Q: The target is an HPr family phosphocarrier protein from Bacillota, with this sequence: MVSFDYKIKDSMGLHARPVGIMVKASAPYKHTKVTVTHNGASADGKRMFAILGLQVNQGETISVSVEGENEQELADAIRGIFQSENL

The binder is a nanobody that starts as: QVQLVESGGGLVQAGGSLTLSCVASGRTGSIDAMGWFRQAPGKEREFVAAIFTLVGETNYADSVKGRFTISRDDAKNTVYLQMNSLKPEETAVYYCAAATHYNAYFSASSWSYWGQGTQVTVSS

Predicted starting complex, target first:
């Protein structure tokens, strides 16, 4: 299992555009689980409505955990997406 | 900005079906989600269904699950709501809505653009 924390700097918080790119990038990894956690609440990282339902705002921190086949590759890709989208 | 135009409303008998359409125009590239809300007389506008434009993930109000289907034609910037097994209590004005930079859902206040609405009347 690979996990990392990410502090949201985007003024719109954890919003649909970067989340959608993450979900789309994660879809081919069929044997890998992605979990997004904020303040003890968790969402399936392959489900946009669950992730957006966490309602994470600017300045708040999420934890992303990735477990399964190619977990390091996918975790690195997700972190890269957040950085390139200026999340 | 974004303009939304609904069509397909009308009168239908209970148990019948209707398909609503919503055409988006203008700066549609910024739209993250499209959806449908409805408002019956004297009631607040309520969520019916939504679809995310990038991934196609859908969500439905519990009251319509299994009977309503939202879909999108990317080439036409058009969203459809197929409504089957309609009930008289589903009589309402149905509104198309679009969200940019969407980070919350179910609340009408989270949606940026609205159509003028199309009337659906379900007679018993």
């Amino acid at each position: 299992m690979v996990s990392f924390d990410y502090k949201i700097k985007d003024s719109m918080g954890l919003h649909a555009r970067p989340v959608g790119i993450m979900v789309k990038a994660s879809a081919p990894y069929k044997h890998t689980k992605v979990t997004v956690t904020h303040n003890g609440a968790s969402a399936d990282g392959k489900r946009m409505f669950a992730i957006l339902g966490l309602q994470v705002n600017q300045g708040e921190t999420i934890s992303v955990s990735v477990e399964g086949e190619n977990e390091q590759e996918l975790a690195d890709a997700i972190r890269g997406i957040f950085q390139s989208e200026n999340l | 900005q974004v303009q939304l135009v609904e069509s397909g409303g009308g009168l239908v008998q209970a148990g019948g079906s209707l398909t609503l359409s919503c055409v988006a125009s203008g700066r549609t590239g910024s739209i993250d989600a499209m959806g449908w809300f409805r408002q019956a007389p004297g009631k607040e506008r309520e969520f019916v269904a939504a679809i995310f434009t990038l991934v196609g993930e859908t969500n439905y109000a519990d009251s319509v699950k299994g009977r309503f289907t939202i879909s999108r034609d990317d080439a036409k910037n058009t969203v459809y709501l197929q409504m089957n097994s309609l009930k008289p209590e589903e009589t309402a004005v149905y509104y198309c809505a679009a969200a940019t930079h969407y980070n919350a859902y179910f609340s009408a206040s989270s949606w940026s653009y609205w159509g003028q609405g199309t009337q659906v009347t379900v007679s018993s």

Where does it sit?

A: Mainly its CDR2 and CDR3 loops cover two helical patches of the target, Ala16 to Lys24 and Met48 to Leu52, and the loops beside them. Numbering is sequential along each chain and follows no antibody scheme. All structures and outcomes here are computed, and none has been confirmed by experiment.

Q: The first step is A50Y+L54E+N59M. Binder Ala50 and Asn59 touch target Phe49, while Leu54 lies against target Gly20, Ile21 and Lys24. Does this weaken or strengthen the grip?

A: It weakens the predicted grip greatly, and the start remains the incumbent, the best design so far and the base for the next step. No reliable pose emerges, so contacts cannot show which replacement is responsible.

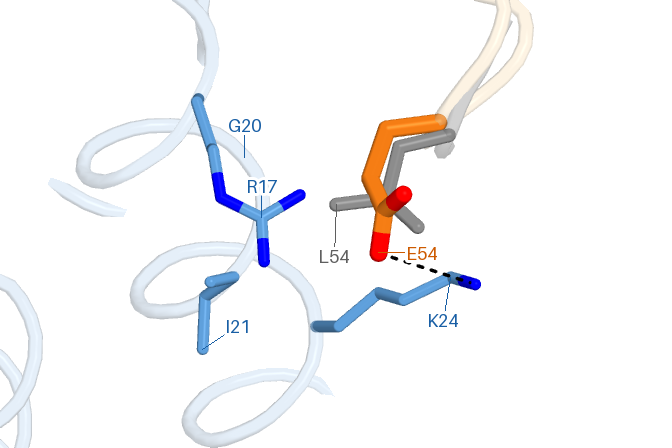
L54E beside target Gly20, Ile21 and Lys24, with the old side chain gray, the new one orange and target residues blue. Only one of the repeated predictions is pictured each time, with dashes for its possible hydrogen bonds; only those that persist from model to model count as bonds in the text.

Q: F52W+L54D+N59D changes binder Leu54 and Asn59 again, plus Phe52, which meets target Ala16, Met48, Phe49 and Leu52. Where does it land relative to the incumbent?

A: Far below it in the predictions, with no dependable placement. A larger ring and two carboxylates may suit this largely nonpolar surface poorly.

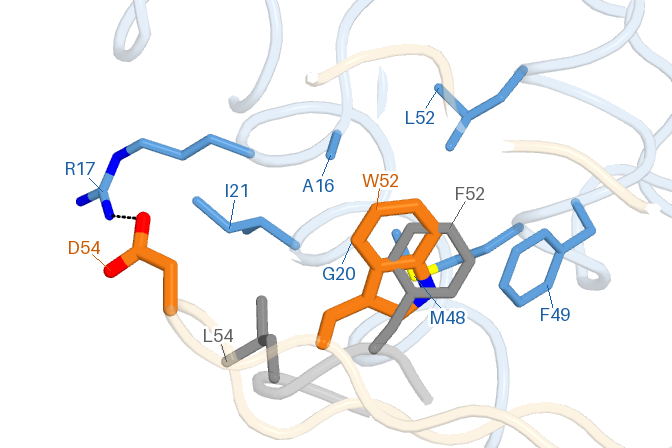
F52W and L54D among target Ala16, Ile21, Met48 and Phe49.

Q: L54V alone shortens the side chain spanning target Gly20, Ile21 and Lys24. How does it compare?

A: It probably underperforms the incumbent. Valine keeps only the Gly20 contact, which suggests that this position needs reach as well as nonpolar character.

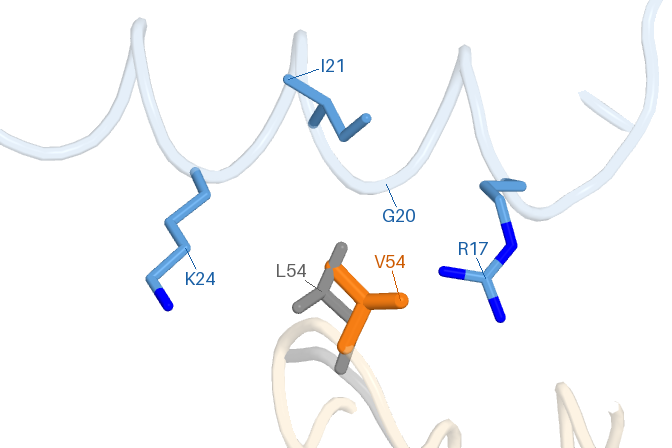
L54V beside target Gly20, Ile21 and Lys24.

Q: Binder Val55 touches target Gly20 and Met48, while Asn103 meets target His15 and hydrogen-bonds to the Met12 backbone. Would V55Y+N103D lose grip?

A: Yes, its grip is expected to loosen sharply. Its pose is too uncertain to explain why, though either the added bulk or the new charge could be responsible.

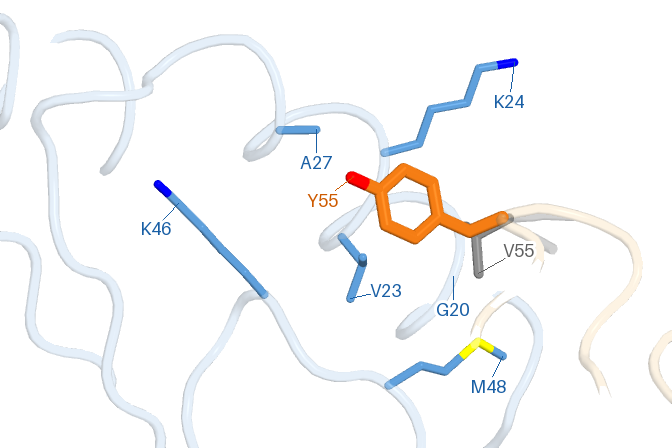
V55Y near target Gly20, Val23, Lys24 and Met48.

Q: L54M+H101G replaces the leucine on target Gly20, Ile21 and Lys24, and a CDR3 histidine resting on target Met12. Does it bind less well?

A: No, it is predicted to bind better and becomes the incumbent. Binder Met54 touches target Gly20 and Ile21, Gly101 only grazes Met12, and binder Tyr105 leaves target Phe49. These contacts do not explain the gain; a more adaptable side chain or loop might.

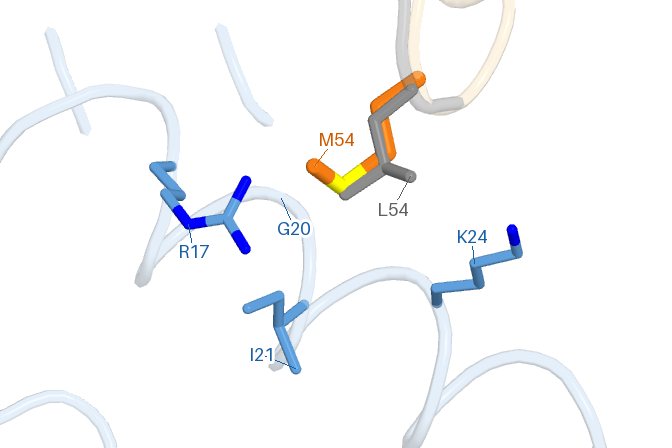
L54M beside target Arg17, Gly20, Ile21 and Lys24.

Q: Binder Phe52 now touches target Met48, Phe49 and Leu52. In CDR3, Tyr102 skims target His15 and Ala16, and Ala104 skims target Leu52 and Gln55. Does F52I+Y102F+A104G weaken or strengthen binding?

A: It strengthens predicted binding greatly, and all three replacements are carried forward. Ile52 keeps target Met48 and Phe49, while Gly104 stays marginal. Phe102 settles against target Ala16, Phe49 and Leu52, with a backbone-to-backbone hydrogen bond to Ala16.

Elsewhere, binder Met54 gains target Arg17 and Lys24, binder Val55 also reaches Lys24, and binder Glu57 loses a salt bridge to target Arg47. Trimming these side chains may let the ring at 102 sit deeper in the nonpolar patch, but this step isolates none of them.

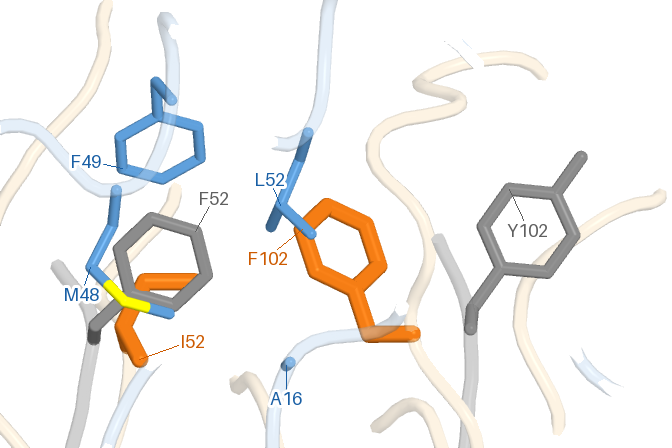
Y102F and F52I with target Ala16, Met48, Phe49 and Leu52.

Q: I52L+F102D+Y105F changes the isoleucine and phenylalanine on that patch, plus binder Tyr105, which hydrogen-bonds to target Gln55. Is the grip weaker or stronger?

A: Much weaker, as modelled. The binder's Leu52 retains target Met48 and Phe49, and its Phe105 meets target Phe49 and Leu52. However, Asp102 has no lasting contact, and binder Phe106 leaves Phe49. Putting a charge where a ring covered nonpolar surface is the likeliest cost.

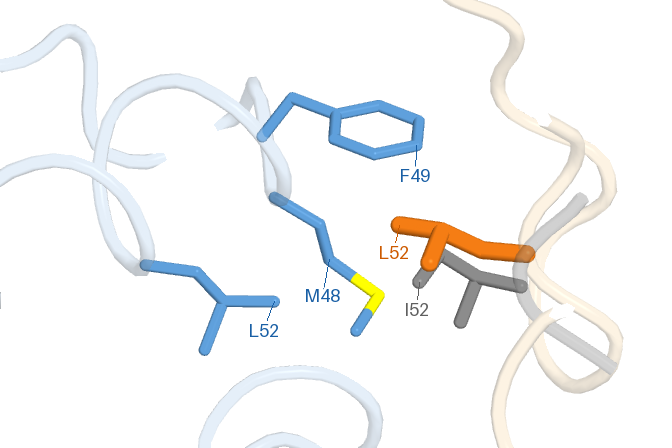
I52L facing target Met48, Phe49 and Leu52.

Q: Binder Val55 touches target Gly20, Lys24 and Met48, Gly101 brushes target Met12 and His15, and Asn103 rests on His15. Where does V55L+G101H+N103L land?

A: Far below the incumbent, by prediction. Leu55 adds target Val23, His101 meets Met12 and Leu103 keeps His15. Yet binder Asp32 leaves target Ala16, binder Met54 leaves Lys24, and Tyr105 loses its hydrogen bond to target Gln55. Added bulk may push neighbouring residues off their partners.

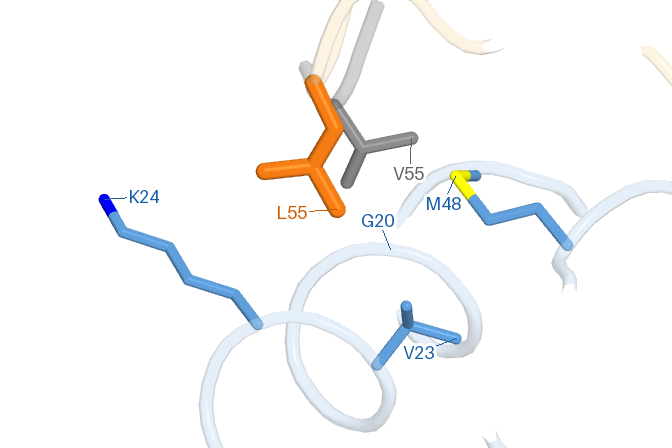
V55L among target Gly20, Val23, Lys24 and Met48.

Q: D32L+F102Y+Y105R alters the CDR1 aspartate on target Ala16, the ring on target Ala16, Phe49 and Leu52, and the tyrosine bonded to target Gln55. How does it compare?

A: It probably underperforms the incumbent by a wide margin. Leu32 still touches Ala16. Tyr102 keeps its backbone bond and its other partners but no longer nestles against Ala16, and Arg105 hardly reaches Gln55. The added hydroxyl and the lost hydrogen bond could both contribute.

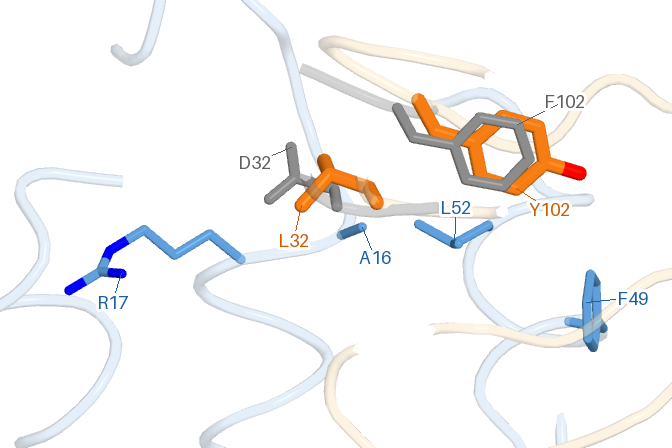
F102Y and D32L near target Ala16, Arg17, Phe49 and Leu52.

Q: Binder Thr58 only brushes target Phe49, whereas Phe106 lies against it. Would T58N+F106P lose grip?

A: Yes, its computed grip loosens greatly. Asn58 stays peripheral, Pro106 makes no consistent contact, and binder Asn103 leaves target His15. Proline removes an aromatic partner for Phe49 and restricts the backbone, which may reshape CDR3.

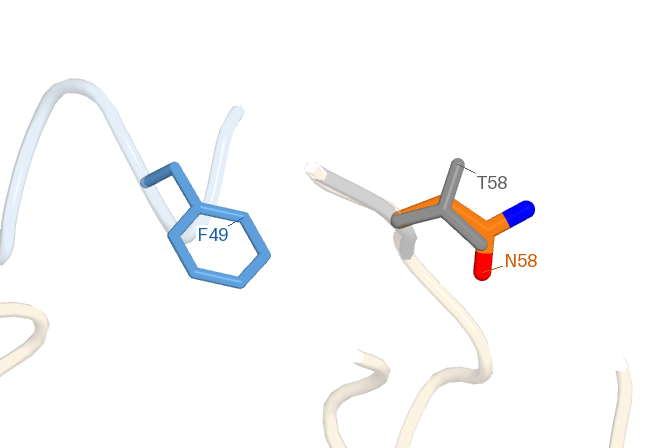
T58N beside target Phe49.

Q: D32K+G101Y reverses the charge next to target Ala16 and enlarges the glycine that skims target Met12 and His15. Does it bind less well?

A: Yes, far less well in the predictions, and no trustworthy pose results. Lysine might be repelled by nearby target Arg17, or tyrosine might crowd the loop, but there are no contacts to confirm either idea.

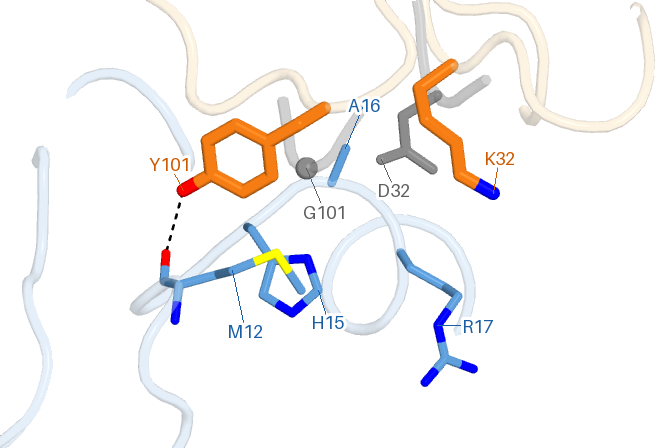
G101Y and D32K near target Met12, His15, Ala16 and Arg17.

Q: Binder Glu57 lies along target Arg47, Met48 and Phe49, hydrogen-bonding to the backbone of the latter two. Binder Thr58 grazes Phe49 and Asn59 rests on it. Does E57D+T58K+N59K weaken or strengthen binding?

A: It weakens modelled binding severely. Asp57 keeps the Met48 bond but loses the Phe49 bond and the Arg47 contact, while the lysines touch Phe49 much as their predecessors do. Shorter reach may matter, as may added positive charge near Arg47.

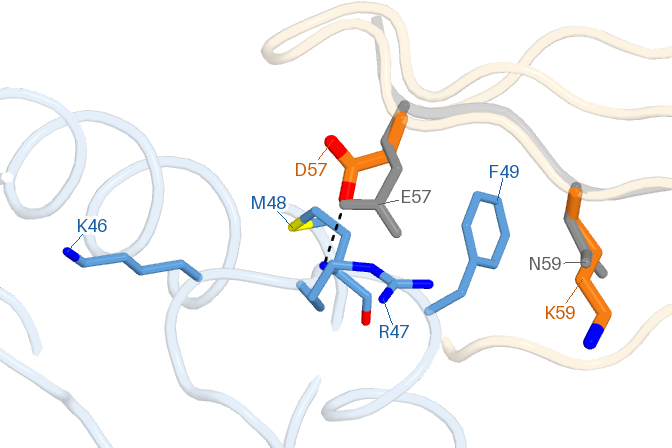
E57D and N59K with target Lys46, Arg47, Met48 and Phe49.

Q: Binder Met54 spans target Arg17, Gly20, Ile21 and Lys24, Tyr105 bonds to target Gln55, and Trp111 has no regular target partner. Does M54L+Y105G+W111F weaken or strengthen the grip?

A: It weakens the predicted grip. Leu54 misses Arg17, neither Gly105 nor Phe111 holds a contact, and binder Asn103 leaves target His15. Losing the Arg17 and Gln55 contacts plausibly accounts for the decline.

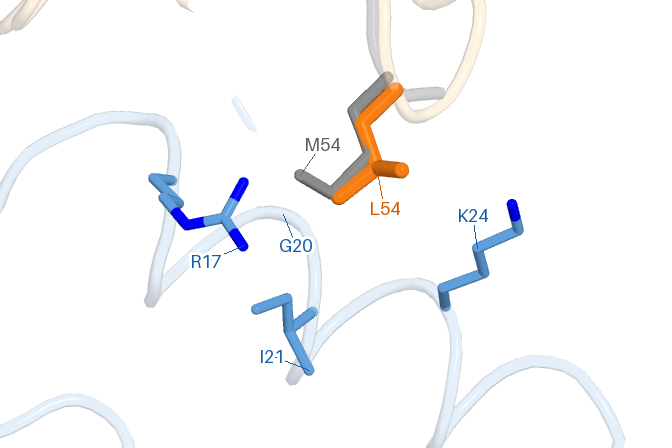
M54L beside target Arg17, Gly20, Ile21 and Lys24.

Q: N103R replaces the CDR3 asparagine resting on target His15. Where does it land?

A: Above the incumbent in the predictions, so it takes over. Arg103 lies against target Met12 and hydrogen-bonds to target Asn57 and the backbones of Met12 and Val56. Its length and several hydrogen-bond donors probably let it bridge the two target loops.

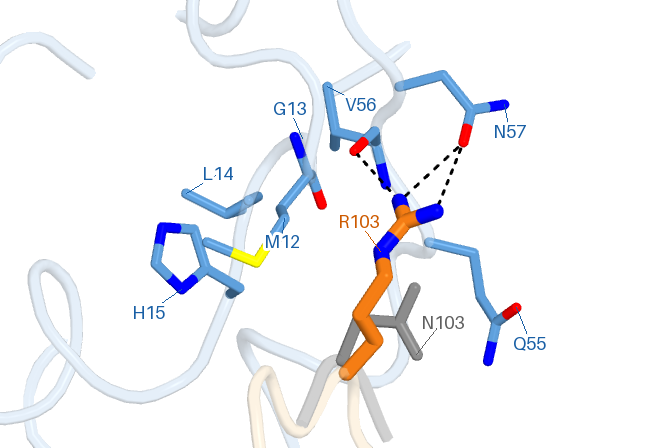
N103R with target Met12, His15, Val56 and Asn57.

Q: F102V+Y105H shrinks the residue covering target Ala16, Phe49 and Leu52, and the one bonded to target Gln55. How does it compare?

A: It probably falls far short of the incumbent. His105 preserves the Gln55 interactions, while Val102 keeps only the backbone bond to Ala16. That points to lost nonpolar packing at 102, although the replacements are not separated.

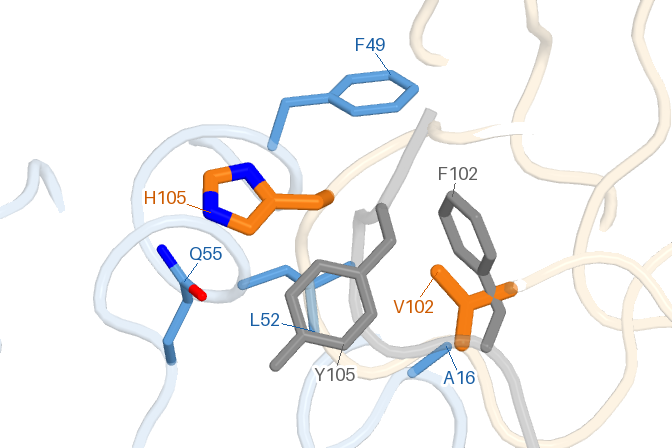
F102V and Y105H with target Ala16, Phe49, Leu52 and Gln55.

Q: Binder Asp32 touches target Ala16, and binder Ile52 touches target Met48 and Phe49. Would D32T+I52P lose grip?

A: Yes, a large loss is predicted, with no settled pose to inspect. Proline lacks a backbone hydrogen-bond donor and might distort the start of CDR2, though the threonine could also contribute.

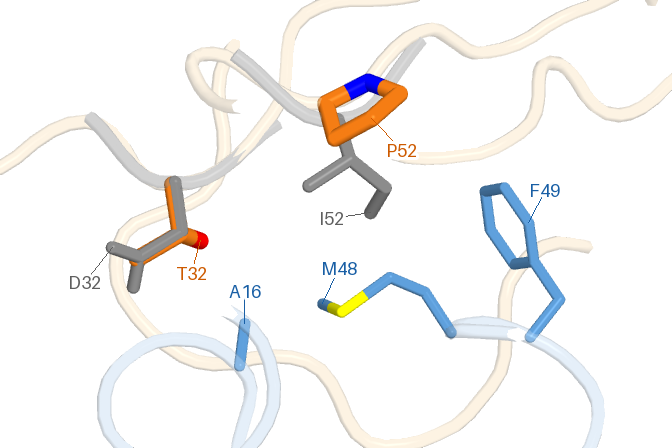
I52P and D32T, laid onto the earlier design's pose, near target Ala16, Met48 and Phe49.

Q: I52F alone restores the original ring where isoleucine meets target Met48 and Phe49. Does it bind less well?

A: Yes, it is expected to bind far less well. The ring adds target Ala16 and Leu52, and binder Val55 gains target Val23, but binder Met54 loses target Lys24. The ring may compete with binder Phe102 for the same patch, so more contacts need not mean a better fit.

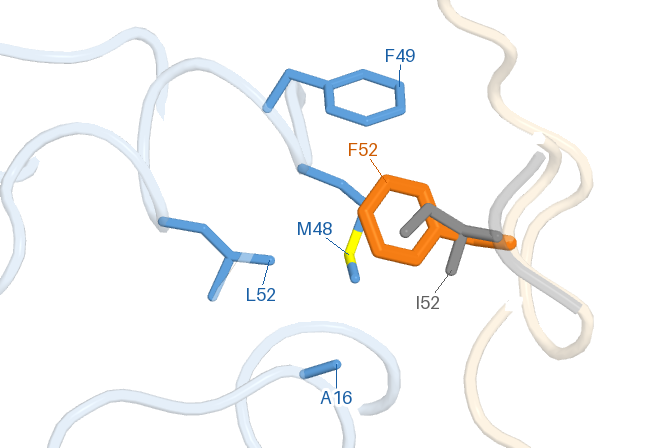
I52F among target Ala16, Met48, Phe49 and Leu52.

Q: V55L+E57D+F102A changes the valine on target Gly20, Lys24 and Met48, the glutamate bonded to the Met48 and Phe49 backbone, and the ring on target Ala16, Phe49 and Leu52. Does binding weaken or strengthen?

A: Predicted binding weakens greatly. Leu55 adds target Val23, and Asp57 keeps both backbone bonds and forms a salt bridge with target Arg47, so aspartate can reach here. Ala102, however, scarcely meets Ala16, and among other shifts binder Phe106 leaves Phe49 as Ala50 and Tyr105 reach it. The gains probably cannot offset the missing ring.

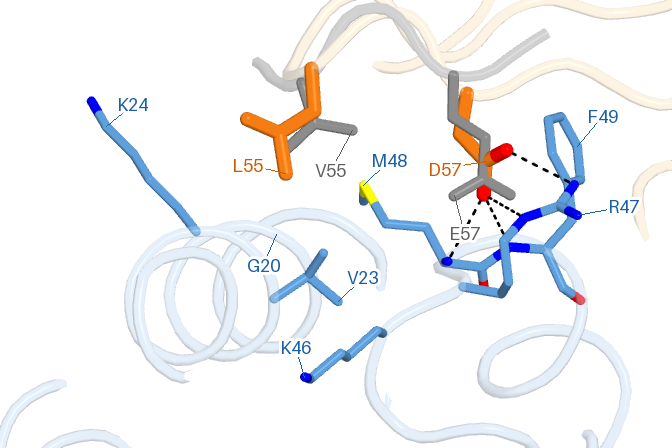
E57D and V55L with target Val23, Arg47, Met48 and Phe49.

Q: Binder Phe102 covers that same patch, Arg103 links target Met12, Val56 and Asn57, and Gly104 skims target Leu52 and Gln55. Does F102L+R103Y+G104S weaken or strengthen the grip?

A: It weakens the computed grip. Leu102 retains only its backbone bond. Tyr103 bonds to target Asn57 and the Gln55 backbone but misses Met12, and Ser104 also bonds to Gln55. Binder Asp32, Met54 and Val55 lose target Ala16, Arg17 and Gly20 respectively, suggesting a shift toward one loop at the expense of the helix.

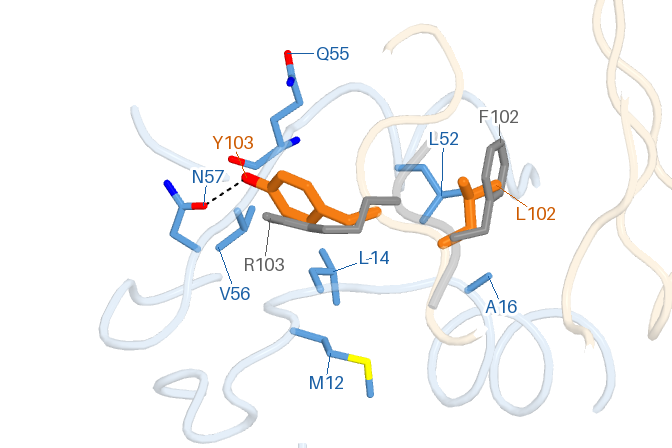
R103Y and F102L with target Met12, Ala16, Gln55, Val56 and Asn57.

Q: Which design comes out best overall?

A: The incumbent carrying F52I+L54M+H101G+Y102F+N103R+A104G, which has a confidently modelled interface and is predicted to bind far better than the start: QVQLVESGGGLVQAGGSLTLSCVASGRTGSIDAMGWFRQAPGKEREFVAAIITMVGETNYADSVKGRFTISRDDAKNTVYLQMNSLKPEETAVYYCAAATGFRGYFSASSWSYWGQGTQVTVSS

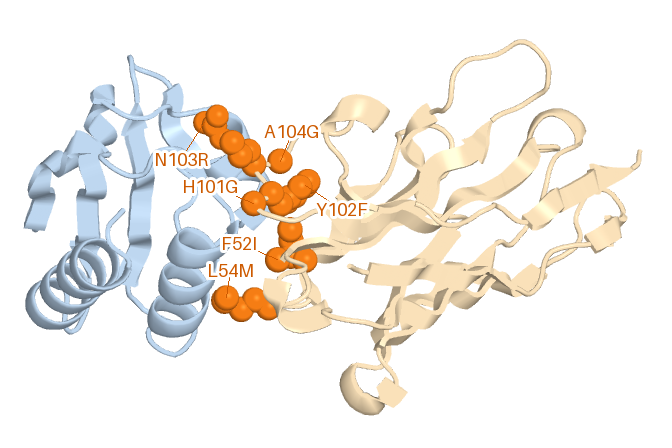
The whole final complex, with the target pale blue, the binder pale orange and side chains that differ from the start as orange spheres.

Q: What does this target want from a binder?

A: The predictions favor closely fitted nonpolar cover over target Ala16, Met48, Phe49 and Leu52. The binder supplies it with phenylalanine at 102 and 106, and isoleucine rather than a ring at 52. Along the target helix around Gly20, they favor a long, flexible methionine at binder position 54 and a compact valine at 55.

Around that core, they favor hydrogen bonds from binder Glu57 and Arg103 to the target backbone, and from Tyr105 to target Gln55, with glycines at 101 and 104. Only positions 52, 54 and 103 have single replacements behind them, so the other preferences are less certain.

They argue against shortening 54 to valine, putting small or charged residues at 102, adding bulk at 55 or 101, introducing charges at 54 or 59, and placing proline at 52 or 106.